The starting design was a 117-residue nanobody modelled against the regulatory protein MarR from Spirochaetota. All structures and binding effects described here were computed, not measured.

Target sequence: MHQQLCALKDILRSITQLEEAIQATYHISLTEAMVLCAIDGGCRYAHDLAEDVGLSPSRLSRIIAGLERKGLLEREQNREDRRHWQNRPTEAGKTLLVHMKTEGIDIPPALESIILVHEKE

Starting nanobody: EVQLVESGGGLVQPGGSLRLSCAASGGTLRNSAVGWFRQAPGKEREFVAAIWTNIDLTAYADSVKGRFTISADNSKNTAYLQMNSLKPEDTAVYYCAKDNPSGDFDWGQGTLVTVSS

The predicted pose of the binder on its target:
């Protein structure tokens, strides 16, 4: 068995565990949590939100709409460019993000090295 | 399928109080995200308050912070919204919502709150 395939299986299982923990605790998906965090200005790799979170624009739009229906995001018109709307977390969304940061979700061990590398950057 | 029934709405003077109830059947509010939303005539539905019953976390819209309190009683399978210091701008149909396994919300039918001097 290739060591790379075994490592990939451990990573995939660990992401599944993280998603299950987020869903059980906060009643949102891992993808919803990632988008909410990125909109609040956390953990950004790219200026474009879809690129940053690794979603197609259509899937991102659906995730944003879902977060809006749940009351975790709201739309506001961009003051500098009125042709664009932008999103911001509601007070409920901010409260959820703060709770995730302070009380936390147990990070599966296979993901800890990835998280530490990201924090150094 | 969870059914949600709101009650406790009515007419109240400014500065008054009301307590809304959201009774659930066909499922439990335990380990749930439960929210209150409201919709005034001609306006979009807006978030009011939420409770994550498994971790007892609450959140409120800025417009109601300090005046409204959300809670849940698992033994009665009911969520509550205590509304104090009511203002005319609080007039709306109030909806209870609960997360469901599909990742969306189940919604109640609503209860009307009218705040009028």
């Amino acid at each position: 068995m290739h060591q790379q395939l075994c490592a990939l299986k451990d990573i995939l299982r660990s992401i599944t565990q993280l998603e299950e923990a987020i869903q059980a605790t906060y009643h949102i998906s891992l993808t919803e949590a990632m988008v909410l965090c990125a909109i609040d200005g956390g953990c950004r790799y790219a200026h474009d939100l879809a690129e940053d979170v690794g979603l197609s624009p259509s899937r991102l739009s659906r995730i944003i709409a879902g977060l809006e229906r749940k009351g975790l995001l709201e739309r506001e018109q961009n003051r500098e460019d009125r042709r664009h709307w932008q999103n911001r977390p509601t007070e409920a969304g901010k409260t959820l993000l703060v709770h995730m940061k302070t009380e936390g979700i147990d990070i599966p061990p296979a993901l800890e090295s990835i998280i530490l590398v990201h924090e150094k950057e | 399928e969870v059914q949600l029934v709101e009650s406790g709405g009515g007419l109240v003077q400014p500065g008054g109080s009301l307590r809304l109830s959201c009774a659930a059947s066909g499922g439990t509010l335990r380990n749930s995200a439960v929210g209150w939303f409201r919709q005034a005539p001609g306006k979009e539905r807006e978030f009011v308050a939420a409770i994550w019953t498994n971790i007892d976390l609450t959140a409120y819209a800025d417009s109601v912070k300090g005046r409204f309190t959300i809670s849940a009683d698992n033994s009665k399978n009911t969520a509550y919204l205590q509304m104090n210091s009511l203002k005319p701008e609080d007039t709306a149909v109030y909806y209870c919502a609960k997360d469901n396994p599909s990742g969306d919300f189940d919604w109640g039918q609503g209860t009307l709150v009218t705040v009028s001097s």

Residues are numbered sequentially along each chain, not by an antibody scheme, and all mutations belong to the binder.

In CDR2, Trp52 lay against target Tyr26, Leu72 and Leu96 and hydrogen-bonded to the Tyr26 backbone, while Ile55, Leu57 and Ala59 rested along the target helix spanning Ala92 to His99. Binder Asn31, Ala33, Asn54 and Asp99 gathered around the target's loop residue His27. CDR3 met target Arg69 and Lys70. From the framework, Phe37 and Phe47 covered target Gly71, and Lys65 formed a salt bridge with target Glu91. This design was the first reference, and each variant was built on and compared with the reference current at the time.

Bearing Asn31Thr/Gly103Phe, in CDR1 and CDR3, the binder was predicted to bind far less strongly. The original residues had used their backbones to hydrogen-bond to target His27 and Lys70, respectively, and the variant could not be placed reliably. A branched threonine or the loss of a flexible glycine may have distorted these loops, but the two effects were not separated.

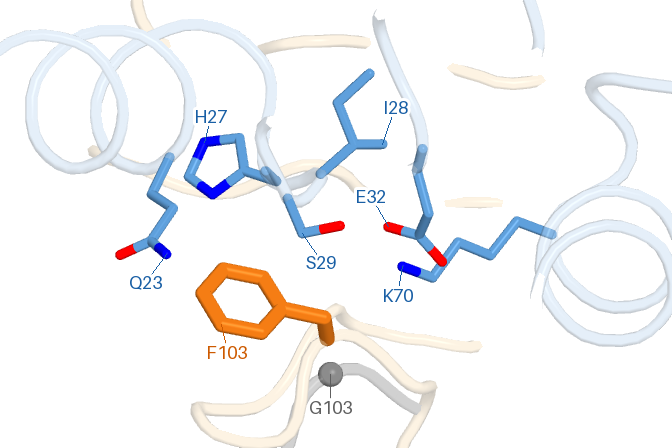
Gly103Phe near target His27, Glu32 and Lys70, with the old side chain gray, the new one orange and target residues blue. In every panel, a dashed line is a polar contact in that particular model; the discussion ignores those that don't recur across predictions.

Following Trp52Gln in CDR2, the modelled complex showed severely impaired binding. The indole had spanned target Tyr26, Leu72 and Leu96, and without it no dependable arrangement emerged. Glutamine can still donate a hydrogen bond, but in this background it probably left too much of that hydrophobic patch uncovered.

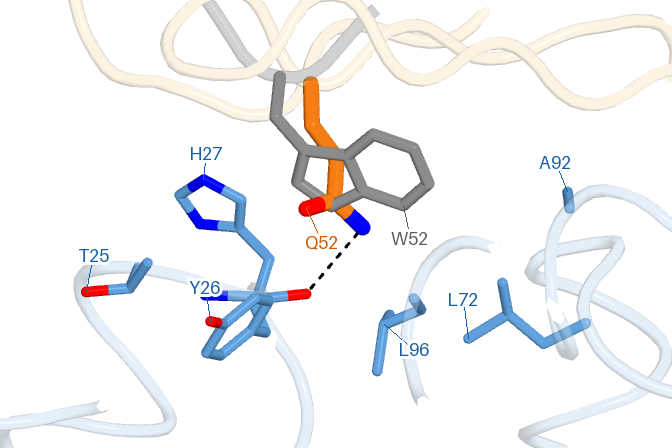
Trp52Gln with target Tyr26, Leu72 and Leu96.

As a result of Thr58Asn/Asp104Thr, much predicted affinity was lost. Thr58 in CDR2 had only grazed target Thr95, whereas Asp104 in CDR3 had formed a salt bridge with target Arg69. The variant's position on the target was uncertain, and the loss could not be assigned to either mutation.

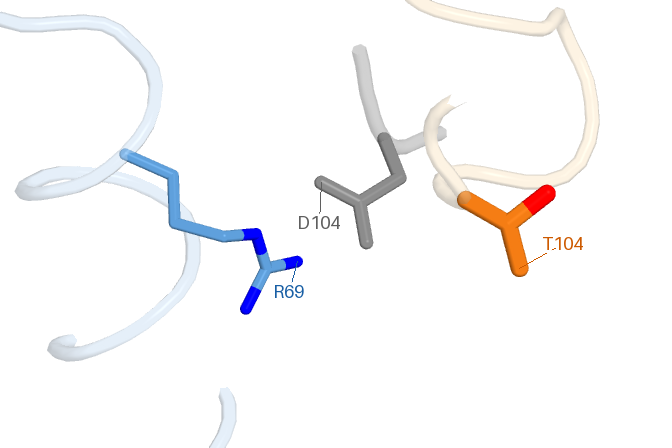
Asp104Thr beside target Arg69.

Against the reference, Phe105Val in CDR3 won on predicted binding. Phenylalanine had leaned on target Lys70, and valine lay against both Arg69 and Lys70. A compact side chain probably fitted the aliphatic stems of these basic residues better than a broad ring. This variant became the reference.

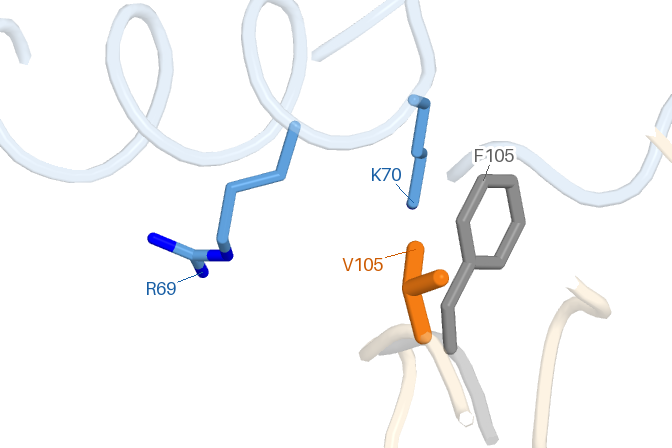
Phe105Val with target Arg69 and Lys70.

Ala33Trp in CDR1 strengthened computed binding. Alanine had touched only target His27. Tryptophan kept that contact, reached target Lys70 and hydrogen-bonded to its backbone, suggesting that the indole usefully bridged the two stretches of the site. Binder Gly103 also gained a backbone hydrogen bond to target Arg69, while Phe37, Ala59 and Asp62 lost their packing against target Gly71, Thr95 and Glu91, respectively. The mutation was carried forward with Val105.

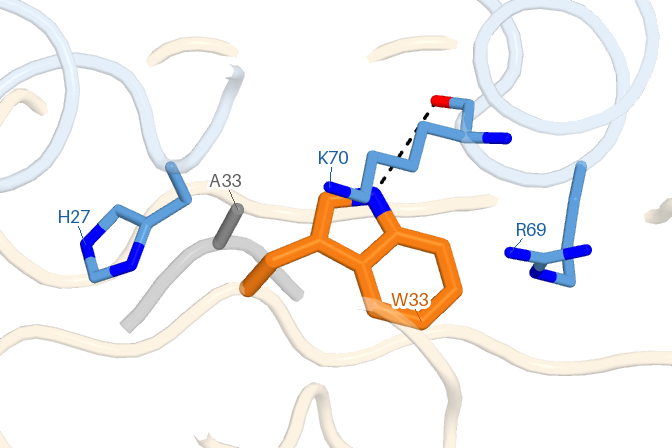
Ala33Trp with target His27, Arg69 and Lys70.

Bearing Ala59Phe/Asp99Glu, the binder was expected to bind much less strongly. Ala59 in CDR2 had sat at the edge of target Gly71 and Ala92, and Asp99 in CDR3 had hydrogen-bonded to target His27. No convincing complex was obtained. Both mutations enlarged a side chain, so crowding at either site was plausible.

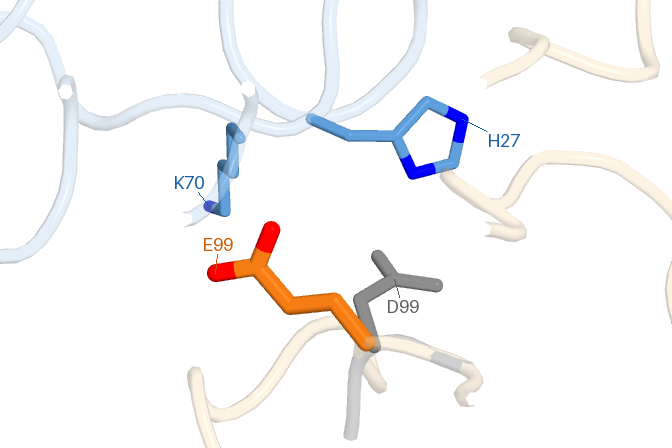
Asp99Glu, laid onto the earlier design's pose, with target His27 and Lys70.

Following Val105Trp, the complex showed greatly impaired binding in the prediction. Valine had rested on target Arg69, whereas the tryptophan variant had no well-defined placement. Together with the earlier gain from replacing phenylalanine, this suggested that the position had little room for aromatic rings.

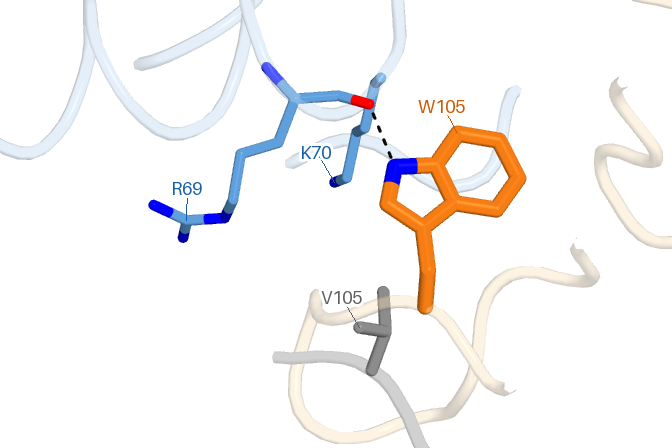
Val105Trp with target Arg69 and Lys70.

As a result of Ser102Asp in CDR3, predicted affinity was neither gained nor lost. Neither side chain made lasting contact with the target, which probably explained the indifference. Binder Lys65 lost its salt bridge to target Glu91, and binder Gly103 its hydrogen bond to target Arg69, at no evident cost. The mutation was not kept.

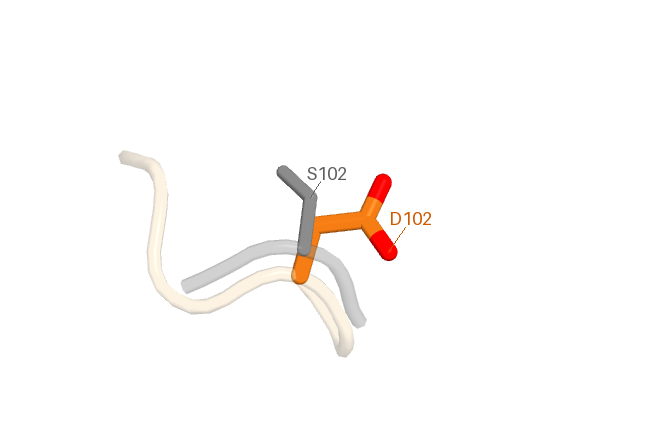
Ser102Asp, with no target residue close enough to be drawn.

Against the reference, Leu57Val/Thr58Val in CDR2 roughly tied on modelled binding. The shorter Val57 kept contact with target Leu96 but no longer reached Thr95, and binder position 58 merely brushed target Ala92 in either form. The salt bridge to target Glu91 dropped out again. This edge seemed to tolerate small nonpolar side chains, and the reference stood.

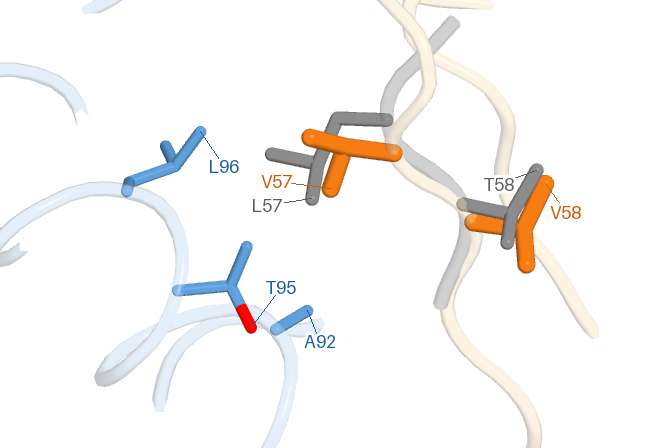
Leu57Val/Thr58Val with target Ala92, Thr95 and Leu96.

Following Asp104Gln, the binder was predicted to bind about as strongly as before. Neutral glutamine reduced the salt bridge with target Arg69 to a glancing contact. Elsewhere, binder Ala59 regained target Thr95 and the pairing with target Glu91 was lost. The reference kept Asp104, although its charge appeared dispensable, making charge loss alone an unlikely explanation for Thr58Asn/Asp104Thr.

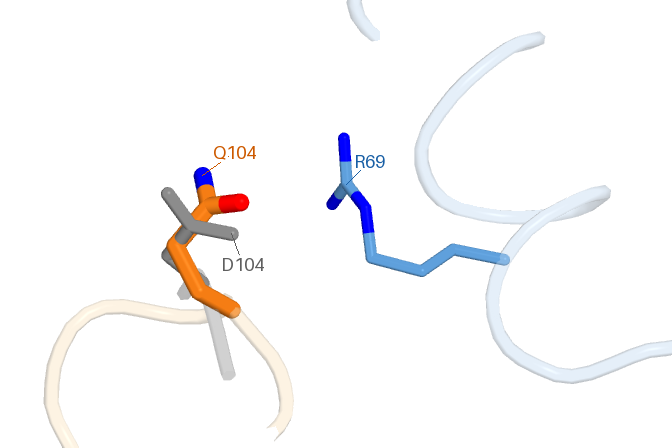
Asp104Gln beside target Arg69.

Asn31Gln in CDR1 left computed binding essentially unchanged. The backbone hydrogen bond to target His27 gave way to a faint contact, and binder Gly103 lost its bond to target Arg69. Neither bond seemed decisive in this arrangement, and Asn31 was retained.

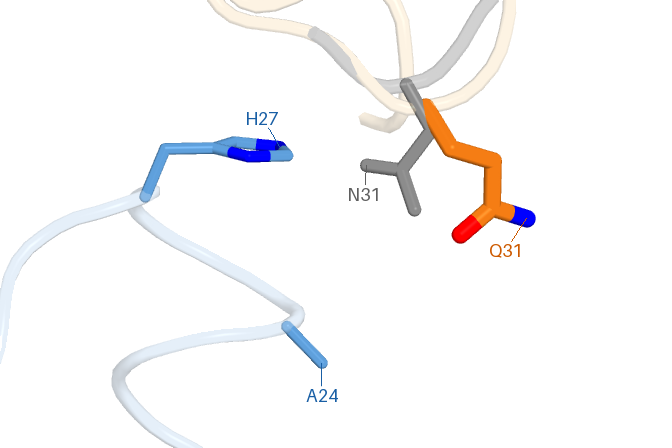
Asn31Gln with target Ala24 and His27.

Bearing Ser32Asp in CDR1, the binder bound less strongly in the prediction. Aspartate pressed against target His27, which serine had scarcely reached, and binder Asp99 gained a salt bridge with target Lys70. However, binder Asn54 lost its hydrogen bond to His27, and the salt bridge to target Glu91 disappeared. Partly burying a carboxylate may have cost more than the new contacts returned, and the reference stood.

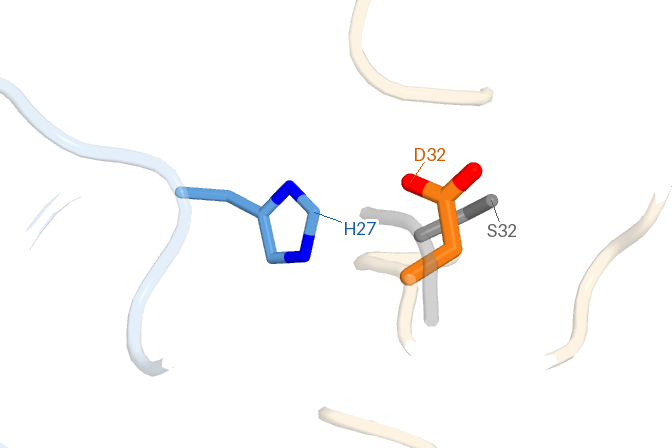
Ser32Asp beside target His27.

Following Trp52Gln/Ser102Asp, the complex showed improved predicted binding. The nanobody shifted on the target. Gln52 kept the packing and backbone hydrogen bond with target Tyr26 but gave up His27, Leu72 and Leu96. Where Ser102 had been free, Asp102 hydrogen-bonded to target Ser29, lay against Ile63 and bonded through its own backbone to target Glu32, despite their like charges. Binder Asn31 gained hydrogen bonds to the target backbone at Gln23 and Ala24, as did binder Trp33 at Tyr26. Binder Asn54 and Asp99 lost their bonds to target His27, and the salt bridge to target Glu91 went too.

Neither mutation had helped alone, although Trp52Gln had been tried only while position 33 was alanine. Trp33 now covered target Leu72 and Leu96, so it had plausibly taken over the role of Trp52, in a shift that also brought Asp102 within reach. The pair entered the reference together.

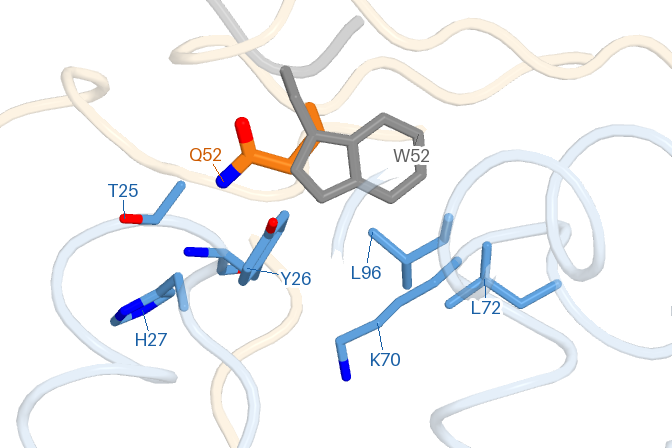
Trp52Gln with target Tyr26, His27, Leu72 and Leu96.

As a result of Asn31Phe, modelled affinity was lost. The ring could not replace the amide's hydrogen bonds to the backbone of target Gln23 and Ala24, and it only skimmed His27. New contacts from binder Arg30 to target His27, and from binder Gln52 to target Thr25 and His27, apparently did not compensate. Asn31 stayed.

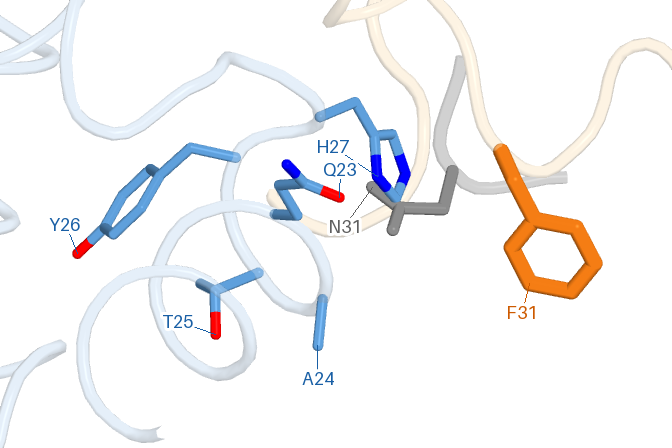
Asn31Phe with target Gln23, Ala24 and His27.

Against the reference, Val105Glu was predicted to tie on binding. Glutamate preserved the packing against target Arg69 and added a salt bridge to it. The cost of desolvating the charges may have cancelled their attraction, and valine was retained.

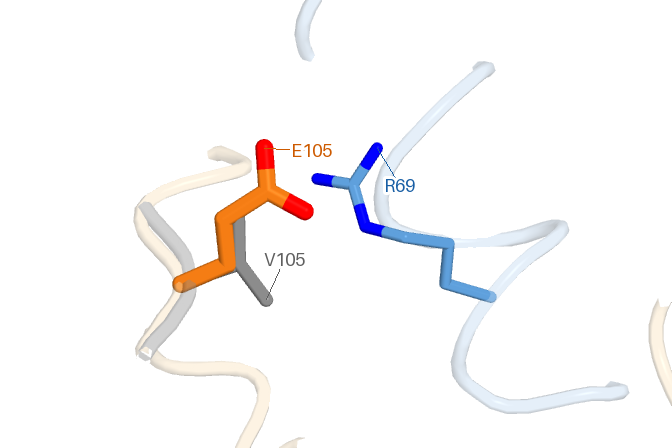
Val105Glu beside target Arg69.

Following Trp33Lys, the binder was expected to bind far more weakly. Tryptophan had nestled among target His27, Ile28, Lys70, Leu72 and Leu96 while hydrogen-bonding to the backbone of Tyr26 and His27. The variant could not be positioned with confidence. A slender, charged lysine was probably a poor filler for this largely nonpolar site, especially beside target Lys70.

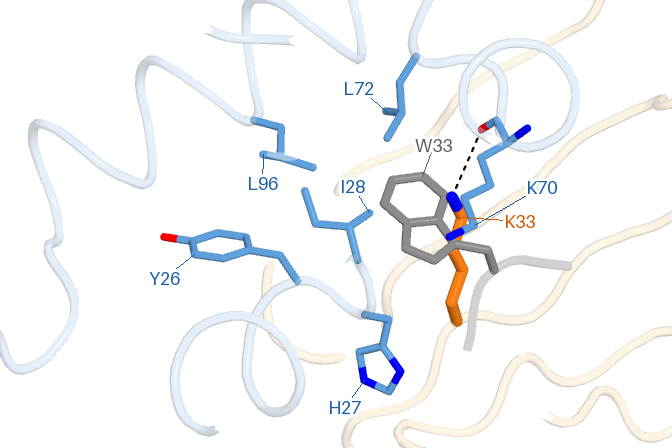
Trp33Lys with target His27, Ile28, Lys70, Leu72 and Leu96.

Asn54Phe/Gly103Pro weakened predicted binding. In CDR2, Phe54 exchanged a hydrogen bond to the backbone of target Thr25 for simple packing. In CDR3, Pro103, which is rigid and has no backbone amide hydrogen, lost the bond to target Arg69 and only brushed it and target Arg62. Binder Asn31 and Asn100 lost hydrogen bonds to target Gln23 and Lys70, Gln52 stopped packing against target Tyr26, and binder Asp62 approached the like charge of target Glu74. Either mutation could have been responsible, and neither was kept.

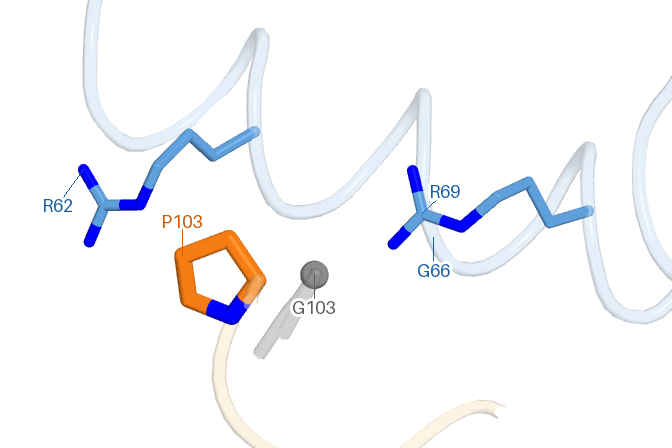
Gly103Pro with target Arg62, Gly66 and Arg69.

The best design overall carried Ala33Trp/Trp52Gln/Ser102Asp/Phe105Val. It was predicted to bind far better than the start, with a confidently modelled interface.

Final nanobody: EVQLVESGGGLVQPGGSLRLSCAASGGTLRNSWVGWFRQAPGKEREFVAAIQTNIDLTAYADSVKGRFTISADNSKNTAYLQMNSLKPEDTAVYYCAKDNPDGDVDWGQGTLVTVSS

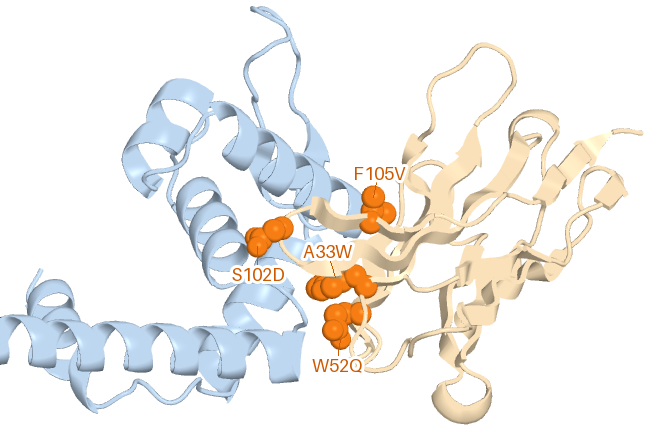
The whole final complex, with the target pale blue, the binder pale orange and the side chains that differ from the start as orange spheres.

The predictions favored a binder with a large aromatic side chain over target Leu72 and Leu96, best supplied by Trp33, which also bridged target His27 and Lys70. Around it, they favored the amides Asn31, Gln52 and Asn54, hydrogen-bonding to the target backbone from Gln23 to Tyr26. Gln52 helped only in a design that also had Trp33 and Asp102, the latter reaching target Ser29. Against target Arg69 and Lys70, the preferred CDR3 had acidic Asp99, flexible Gly103 and a non-aromatic residue at position 105, while aliphatic Ile55 and Leu57 in CDR2 covered the target helix around Leu96.

The predictions disfavored lysine at binder position 33, aromatic rings at 31 or 105, aspartate at 32, and removal of Trp52 without other hydrophobic cover. Replacing Gly103 also fared badly, though it was never tested alone. Salt bridges from binder positions 65, 104 and 105 made little computed difference, so shape fit and backbone hydrogen bonding appeared to matter more than peripheral charge pairing.